# Shaping a Helical Minibinder for an SCO Family Protein

The starting design is a 76-residue minibinder that lays two helices against an SCO family protein from Oxalobacteraceae.

Target sequence: MIQTVRPHLSALLLSSLCALALPAWATDAPAAPAAALPSTSLYQLPATLNNQDGKPFKLRDLRGHPVLVSMFYNSCEFVCPMLIDTMRQTQQALDPATRERLSMLLITFDPARDDIKALKTVARQRELDPAHWSVARTDAASVRKIAATLDIQYRRLESGEYNHTTVLVLLDGDGRVLGRTLKIGAVDPAFVQLIRDTAAAATAKSAAR

Starting binder sequence: DNQESEQEFLNIFQQFFFAVRRYLRARGRKFTPRIVRLFWKMQIAYQKYMDGEISEEEFEKQLAELLEEFAEEVFR

Co-folded model of the target and the binder:
């Protein structure tokens, strides 16, 4: 039966296009300032993250391209490897031009245990191409804020495991949540189509500038 | 709704995975890659059922076969 994306998300995405800007004159005018981030954007969070190579970045550095994001923890032996594999299969279901524009992001719930070495081990063992994949950590307060923005619940158990939402989340080029899929272990065709549409919209917006 | 049911089923499987790991650890045994693959196959079968690719009867049959194989590996 139909796994419908709610129609409200599609309408919101399509209606967000374009304030008409008048053409800039051709002189030594300063570069136009970047448009302000939407108030709902994940990139409003001032968090600094470190990727699997120890390189720092801010969430807003991802601006300009769609992002497929999820959260995990390294000692998760069943669900998180399946989540990562589902993300890879979703990426591989895209045409090469769309894949090139899509960034993949994994953020650990458990920065206390998941140091840079652990993140690099995940990236190596899962064969995650660093050209497209960031496996990242940040401080615990930022983890809470990121998870809340992505509508991801998580709770540490006494065993050291986590109960958590297992979900893939799509961000547009400005960090708005455009959609989600809870399908794990299979590629969600509607979600793949949403990624294609988001990448096409980002390209059209860049060209109109 | 259907994706909420899929998440609930995945959470049940994760709890089952933790219980099996406790059982094996109490006996000085480690998870094998085969046990992890059996859990993956069960989740994949569930996704096929939820997508309408296999019937409930076929899903129950596949699940029974996977659980039997699982029992052979875990309780050997």
């Amino acid at each position: 039966m139909i796994q419908t994306v709610r129609p409200h998300l599609s309408a919101l995405l399509l209606s967000s296009l374009c304030a008409l800007a008048l053409p800039a004159w051709a002189t030594d005018a300063p570069a136009a300032p970047a448009a302000a981030l939407p108030s709902t954007s994940l990139y409003q969070l001032p968090a600094t993250l470190n990727n699997q190579d120890g390189k720092p970045f801010k969430l807003r550095d991802l601006r300009g391209h769609p992002v497929l994001v999820s959260m995990f923890y390294n000692s998760c032996e069943f669900v998180c490897p399946m989540l990562i594999d589902t993300m890879r299969q979703t990426q591989q279901a895209l045409d090469p031009a769309t894949r090139e524009r899509l960034s993949m992001l994994l953020i650990t719930f458990d920065p206390a245990r998941d140091d840079i070495k652990a993140l690099k081990t995940v990236a190596r063992q899962r064969e995650l191409d660093p050209a497209h994949w960031s496996v990242a950590r940040t401080d615990a307060a930022s983890v809470r804020k990121i998870a809340a923005t992505l509508d991801i619940q998580y709770r540490r158990l006494e065993s050291g495991e986590y109960n958590h939402t297992t979900v893939l989340v799509l961000l547009d080029g400005d960090g708005r949540v455009l959609g989600r899929t809870l399908k794990i272990g299979a590629v969600d065709p509607a979600f793949v189509q949403l990624i294609r549409d988001t990448a096409a919209a980002a390209t059209a917006k860049s060209a109109a500038r | 709704d259907n994706q909420e049911s899929e998440q609930e089923f995945l959470n049940i499987f994760q709890q089952f995975f933790f219980a099996v790991r406790r059982y094996l650890r109490a006996r000085g045994r480690k998870f094998t890659p085969r046990i992890v693959r059996l859990f993956w196959k069960m989740q994949i079968a569930y996704q096929k059922y939820m997508d309408g690719e296999i019937s409930e009867e076929e899903f129950e049959k596949q699940l029974a076969e996977l659980l039997e194989e699982f029992a052979e590996e875990v309780f050997r």

The binder's first helix runs from target Leu182 and Lys183, past target Phe78 and Val79, to the acidic target residues Glu77 and Glu161. Its second helix also meets target Phe78 and covers target Met82. All structures and effects described here are computed, not measured in experiments. Each candidate is compared with the parent sequence, the best design up to that point.

## The second helix and the preceding loop

The first candidate changes binder glutamine 43 to alanine. The glutamine rests against target Met82 and hydrogen-bonds to the backbone of target Ile184. Predicted affinity falls sharply. No reliable bound arrangement emerges, plausibly because a methyl group offers neither the reach nor the hydrogen bond of the amide.

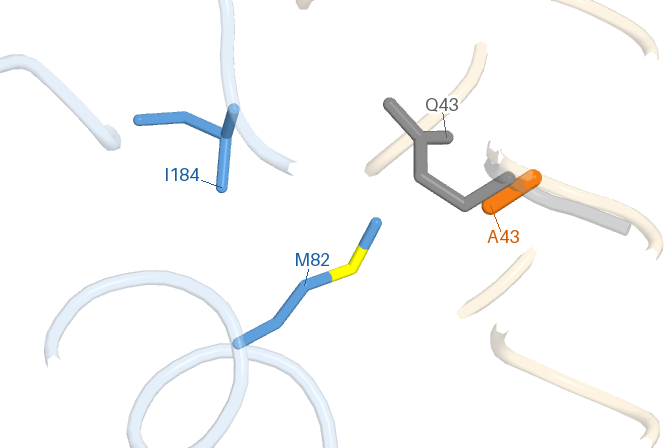
Binder glutamine 43 to alanine, with the old side chain in gray, the new one in orange, and target Met82 and Ile184 in blue. Here and below, any dashes link polar atoms that lie close in one sampled model; the discussion ignores those that don't recur across predictions.

Next, binder phenylalanine 31 to isoleucine is paired with phenylalanine 39 to tyrosine. Phe31, in the loop, grazes target Glu77, while Phe39 lies against target Phe78. This candidate is a much poorer predicted binder and cannot be placed with confidence. A hydroxyl may be unwelcome beside the target's aromatic ring, but either substitution could be responsible.

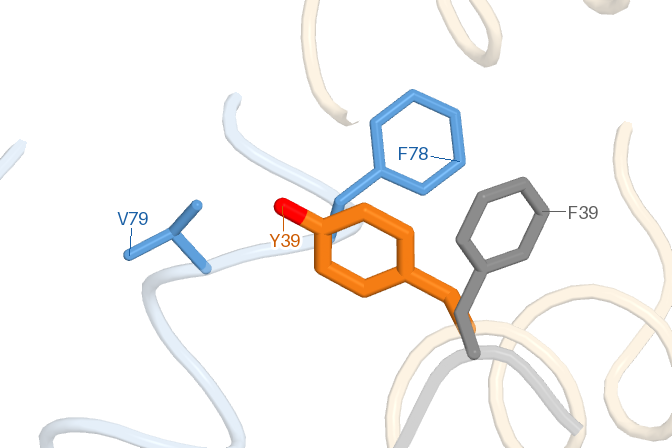
Binder phenylalanine 39 to tyrosine, beside target Phe78 and Val79.

Binder tryptophan 40 to arginine replaces a ring that spans target Phe78, Pro81, Met82 and Asp85. Predicted binding is improved, and Arg40 enters the parent sequence. The arginine itself finds no lasting partner, but the binder shifts. Its Gln14 and Gln43 gain hydrogen bonds to the backbones of target Val79 and Phe78, respectively, and its Met42 reaches target Phe78. Binder Leu10 leaves that ring, and binder Asp51 loses a salt bridge to target Lys183. The benefit may come from this repositioning.

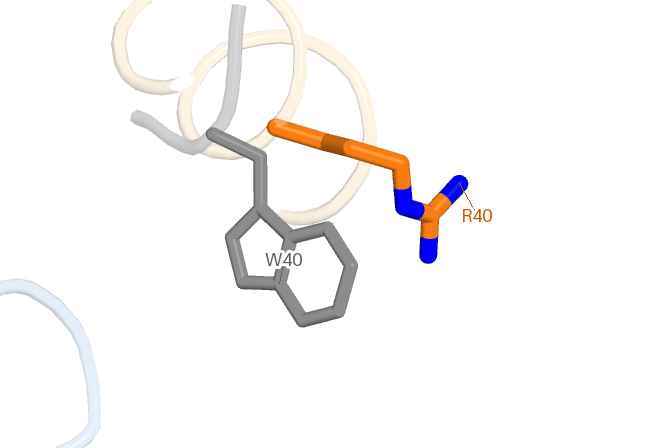
Binder tryptophan 40 to arginine, with the old binder superimposed on the new pose.

## The first helix and its neighbors

Binder glutamine 7 to arginine alters a residue that nestles against target Thr166 and Leu182 and hydrogen-bonds to the backbone of both. The predicted effect is strongly negative, with no dependable binding pose. A longer, charged side chain probably cannot reproduce the amide's close fit.

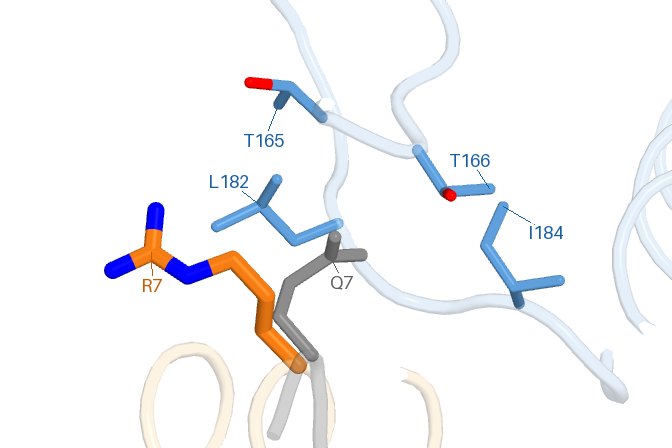
Binder glutamine 7 to arginine, with target Thr166, Leu182 and Ile184.

Binder asparagine 11 to glutamine lengthens a side chain that only brushes target His164. Predicted binding is essentially unchanged, so the parent sequence stands. The glutamine makes the same glancing contact, suggesting a peripheral position.

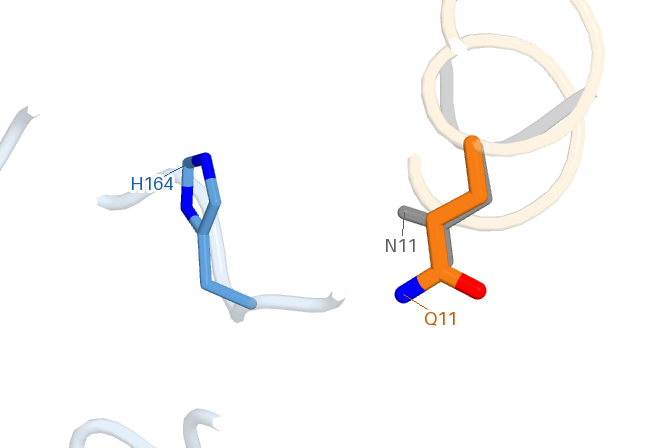
Binder asparagine 11 to glutamine, near target His164.

Another candidate combines binder leucine 10 to glutamate with phenylalanine 39 to tyrosine. Leu10 sits among target Val79, Thr166 and Ile184, and Phe39 meets target Phe78. Predicted affinity falls steeply, leaving the binder's placement uncertain. Burying a carboxylate in largely nonpolar surroundings is probably costly, although neither substitution is tested alone.

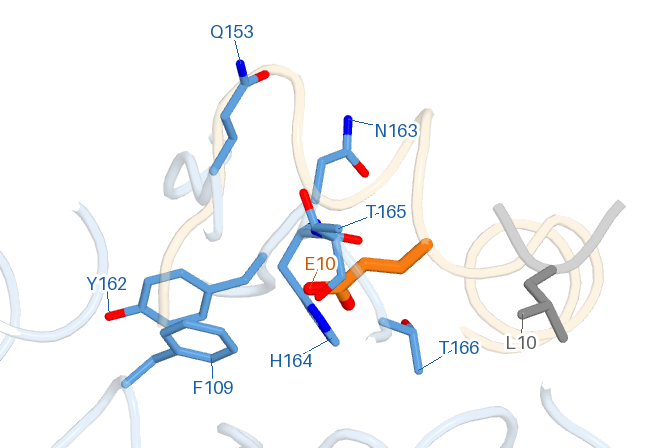
Binder leucine 10 to glutamate, overlaid on the earlier pose, with target residues including His164, Thr165 and Thr166.

Binder arginine 21 to asparagine comes together with tyrosine 46 to leucine. Arg21 forms salt bridges with target Glu77 and Glu161, while Tyr46, on the second helix, leans on target Met82. The pair is expected to hurt considerably. Asn21 has no consistent contact, and Leu46 only skims target Phe78 and Met82. Binder Leu10 gains contact with target Met82, while binder Met50 parts from target Lys183. Lost charge pairing and thinner packing could both contribute.

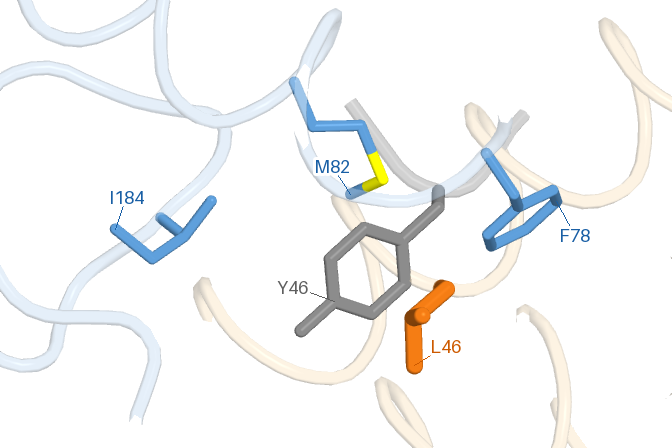
Binder tyrosine 46 to leucine, with target Phe78, Met82 and Ile184.

Binder arginine 21 to lysine, made alone, offers a different basic group to the same two target glutamates. Predicted affinity rises, and Lys21 is carried forward. Both salt bridges persist. Elsewhere, binder Gln3 gains hydrogen bonds to target Thr181 and Asp188, and binder Phe18 reaches target Leu157. The smaller cation may let the helix settle more favorably along its length.

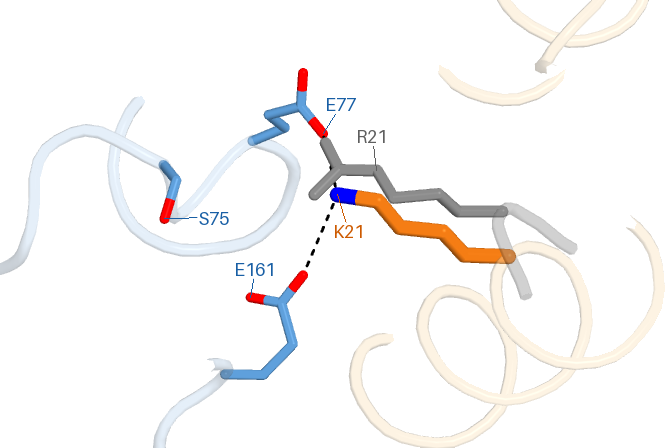
Binder arginine 21 to lysine, with target Ser75, Glu77 and Glu161.

In this new parent sequence, binder asparagine 11 to glutamine replaces a residue with no regular target contact. The predicted effect is neutral, and asparagine stays. The glutamine hydrogen-bonds to the backbone of target His164, but such a bond may do little more than replace one with water.

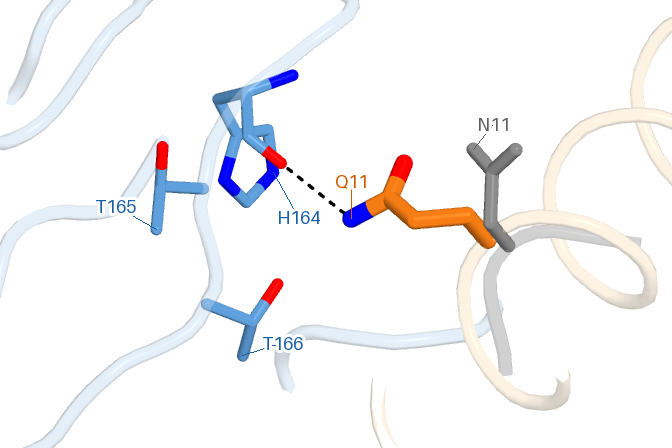
Binder asparagine 11 to glutamine, alongside target His164, Thr165 and Thr166.

## Around target Phe78, Met82 and His164

Binder phenylalanine 13 to leucine is combined with phenylalanine 31 to valine. Phe13 presses on target Phe78 from the first helix, whereas Phe31 now makes no persistent contact. Predicted binding is greatly improved, and both substitutions join the parent sequence. Leu13 still meets target Phe78, and Val31 lightly touches target Glu77. Binder Leu10 returns to target Phe78 as binder Met42 and Gln43 withdraw from it. Binder Gln14 bonds to the backbone of target Tyr162, and binder Arg40 settles against target Met82. Smaller side chains may allow a snugger fit around the target's ring, but the credit cannot be divided between them.

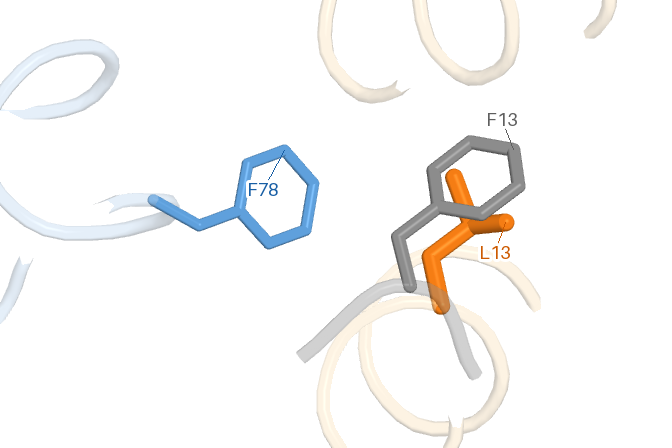
Binder phenylalanine 13 to leucine, next to target Phe78.

Binder arginine 40 to tryptophan restores the starting residue. By now the arginine contacts target Met82 and forms a salt bridge with target Asp85. Predicted affinity holds about level, and Arg40 is retained. The tryptophan covers target Phe78, Pro81, Met82 and Asp85 and bonds to the backbone of target Phe78, while binder Ile44 reaches target Met82. Broader packing may offset the lost salt bridge, so arginine's earlier advantage appears to depend on the surrounding sequence.

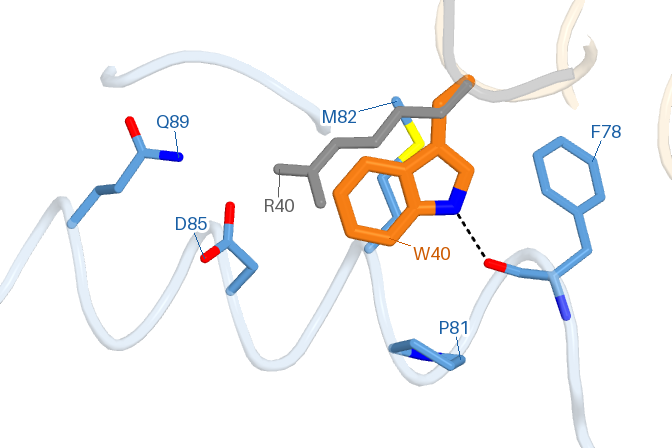
Binder arginine 40 to tryptophan, with target Phe78, Pro81, Met82 and Asp85.

Binder asparagine 11 to glutamine is now tried in this background, where the asparagine still lacks a stable partner. Predicted binding hardly changes, and the substitution is not kept. Gln11 just reaches target His164, while binder Gln7 loses its hydrogen bond to the backbone of target Leu182. These differences seem to have little net effect.

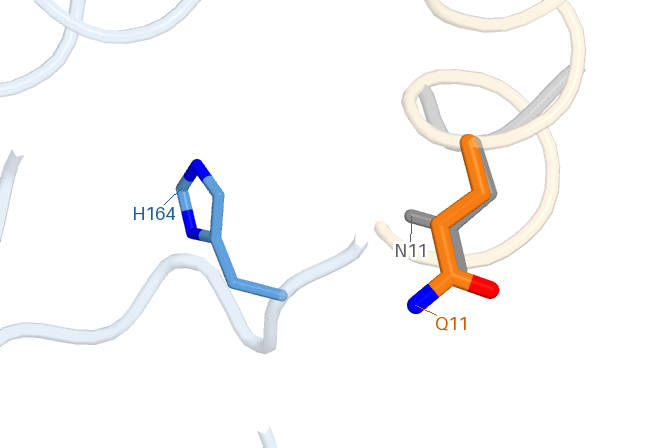
Binder asparagine 11 to glutamine, shown with target His164.

## The acidic patch and target Leu157

Binder lysine 21 to leucine puts a nonpolar side chain where lysine pairs with target Glu77 and Glu161. The result is a far poorer predicted binder. It adopts a different pose, with Leu21 against target Phe78, suggesting that the positive charge helps hold the helix in register.

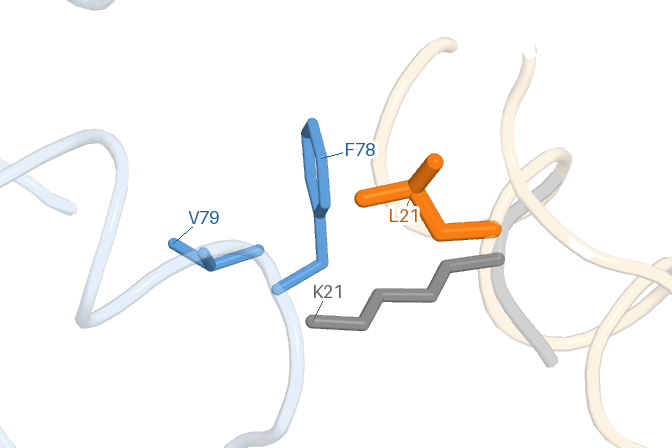
Binder lysine 21 to leucine, with the old binder superimposed on the new pose, near target Phe78 and Val79.

Binder phenylalanine 18 to arginine exchanges a ring that lies across target Leu157 and Glu161. Predicted binding is reduced. The arginine keeps contact with target Glu161 and hydrogen-bonds to target Asn163 and the backbone of target Tyr162. However, it gives up target Leu157, and binder Gln15 loses its own bond to target Asn163. The new polar contacts apparently do not repay these losses.

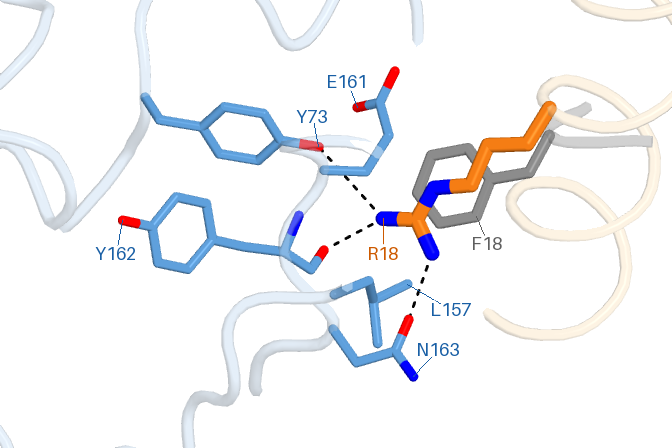
Binder phenylalanine 18 to arginine, with target Leu157, Glu161, Tyr162 and Asn163.

Binder phenylalanine 18 to alanine leaves a methyl group in place of the ring on target Leu157 and Glu161. Predicted affinity falls a long way, and no convincing complex is obtained. The likely cause is that alanine is too short to reach either residue.

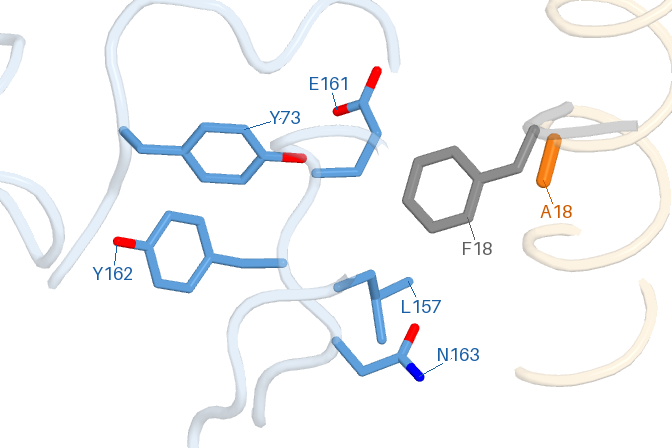
Binder phenylalanine 18 to alanine, overlaid on the earlier pose, near target Leu157 and Glu161.

Binder phenylalanine 18 to tyrosine adds a hydroxyl to the ring facing those same target residues. Predicted binding is about the same, so Phe18 remains. The tyrosine preserves both packing contacts and hydrogen-bonds to target Tyr73 and the backbone of target Tyr162, while binder Gln14 loses its bond to that backbone. Across these variants, the ring's packing appears to matter more than added hydrogen bonds.

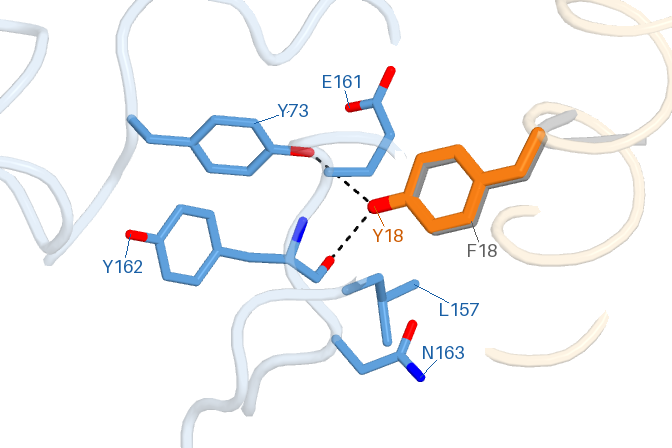
Binder phenylalanine 18 to tyrosine, with target Tyr73, Leu157, Glu161 and Tyr162.

## The interface as a whole

The best design carries phenylalanine 13 to leucine, arginine 21 to lysine, phenylalanine 31 to valine and tryptophan 40 to arginine. It is a far better predicted binder than the starting design, and its interface is modelled with confidence.

Final binder sequence: DNQESEQEFLNILQQFFFAVKRYLRARGRKVTPRIVRLFRKMQIAYQKYMDGEISEEEFEKQLAELLEEFAEEVFR

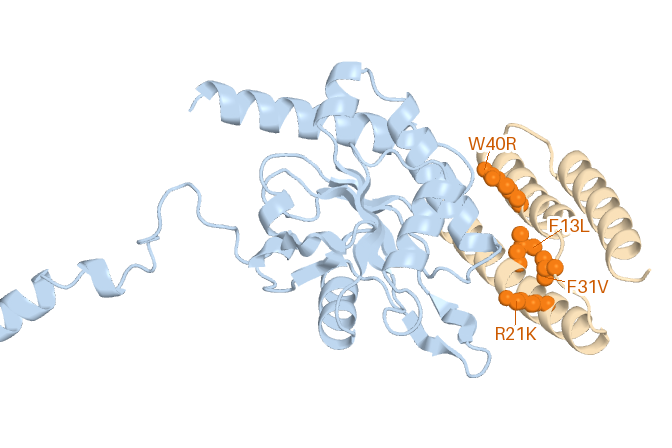
The final complex, with the target in pale blue, the binder in pale orange, and side chains that differ from the start as orange spheres.

The predictions favor a nonpolar center, with binder Leu10, Leu13, Phe17 and Phe39 gathered around target Phe78. The advantage of Leu13 is seen only together with binder Val31. Around this center they favor glutamines at binder positions 7 and 43, an aromatic ring at 18 against target Leu157, and a positive charge at 21, preferably lysine, for target Glu77 and Glu161. Binder position 11 accepts asparagine or glutamine, and in the final background position 40 accepts arginine or tryptophan.

The predictions disfavor arginine at binder positions 7 and 18, alanine at 18 and 43, and loss of the charge at 21. Glutamate at 10, isoleucine at 31, tyrosine at 39 and leucine at 46 also call for caution, although each appears only as half of an unfavorable pair.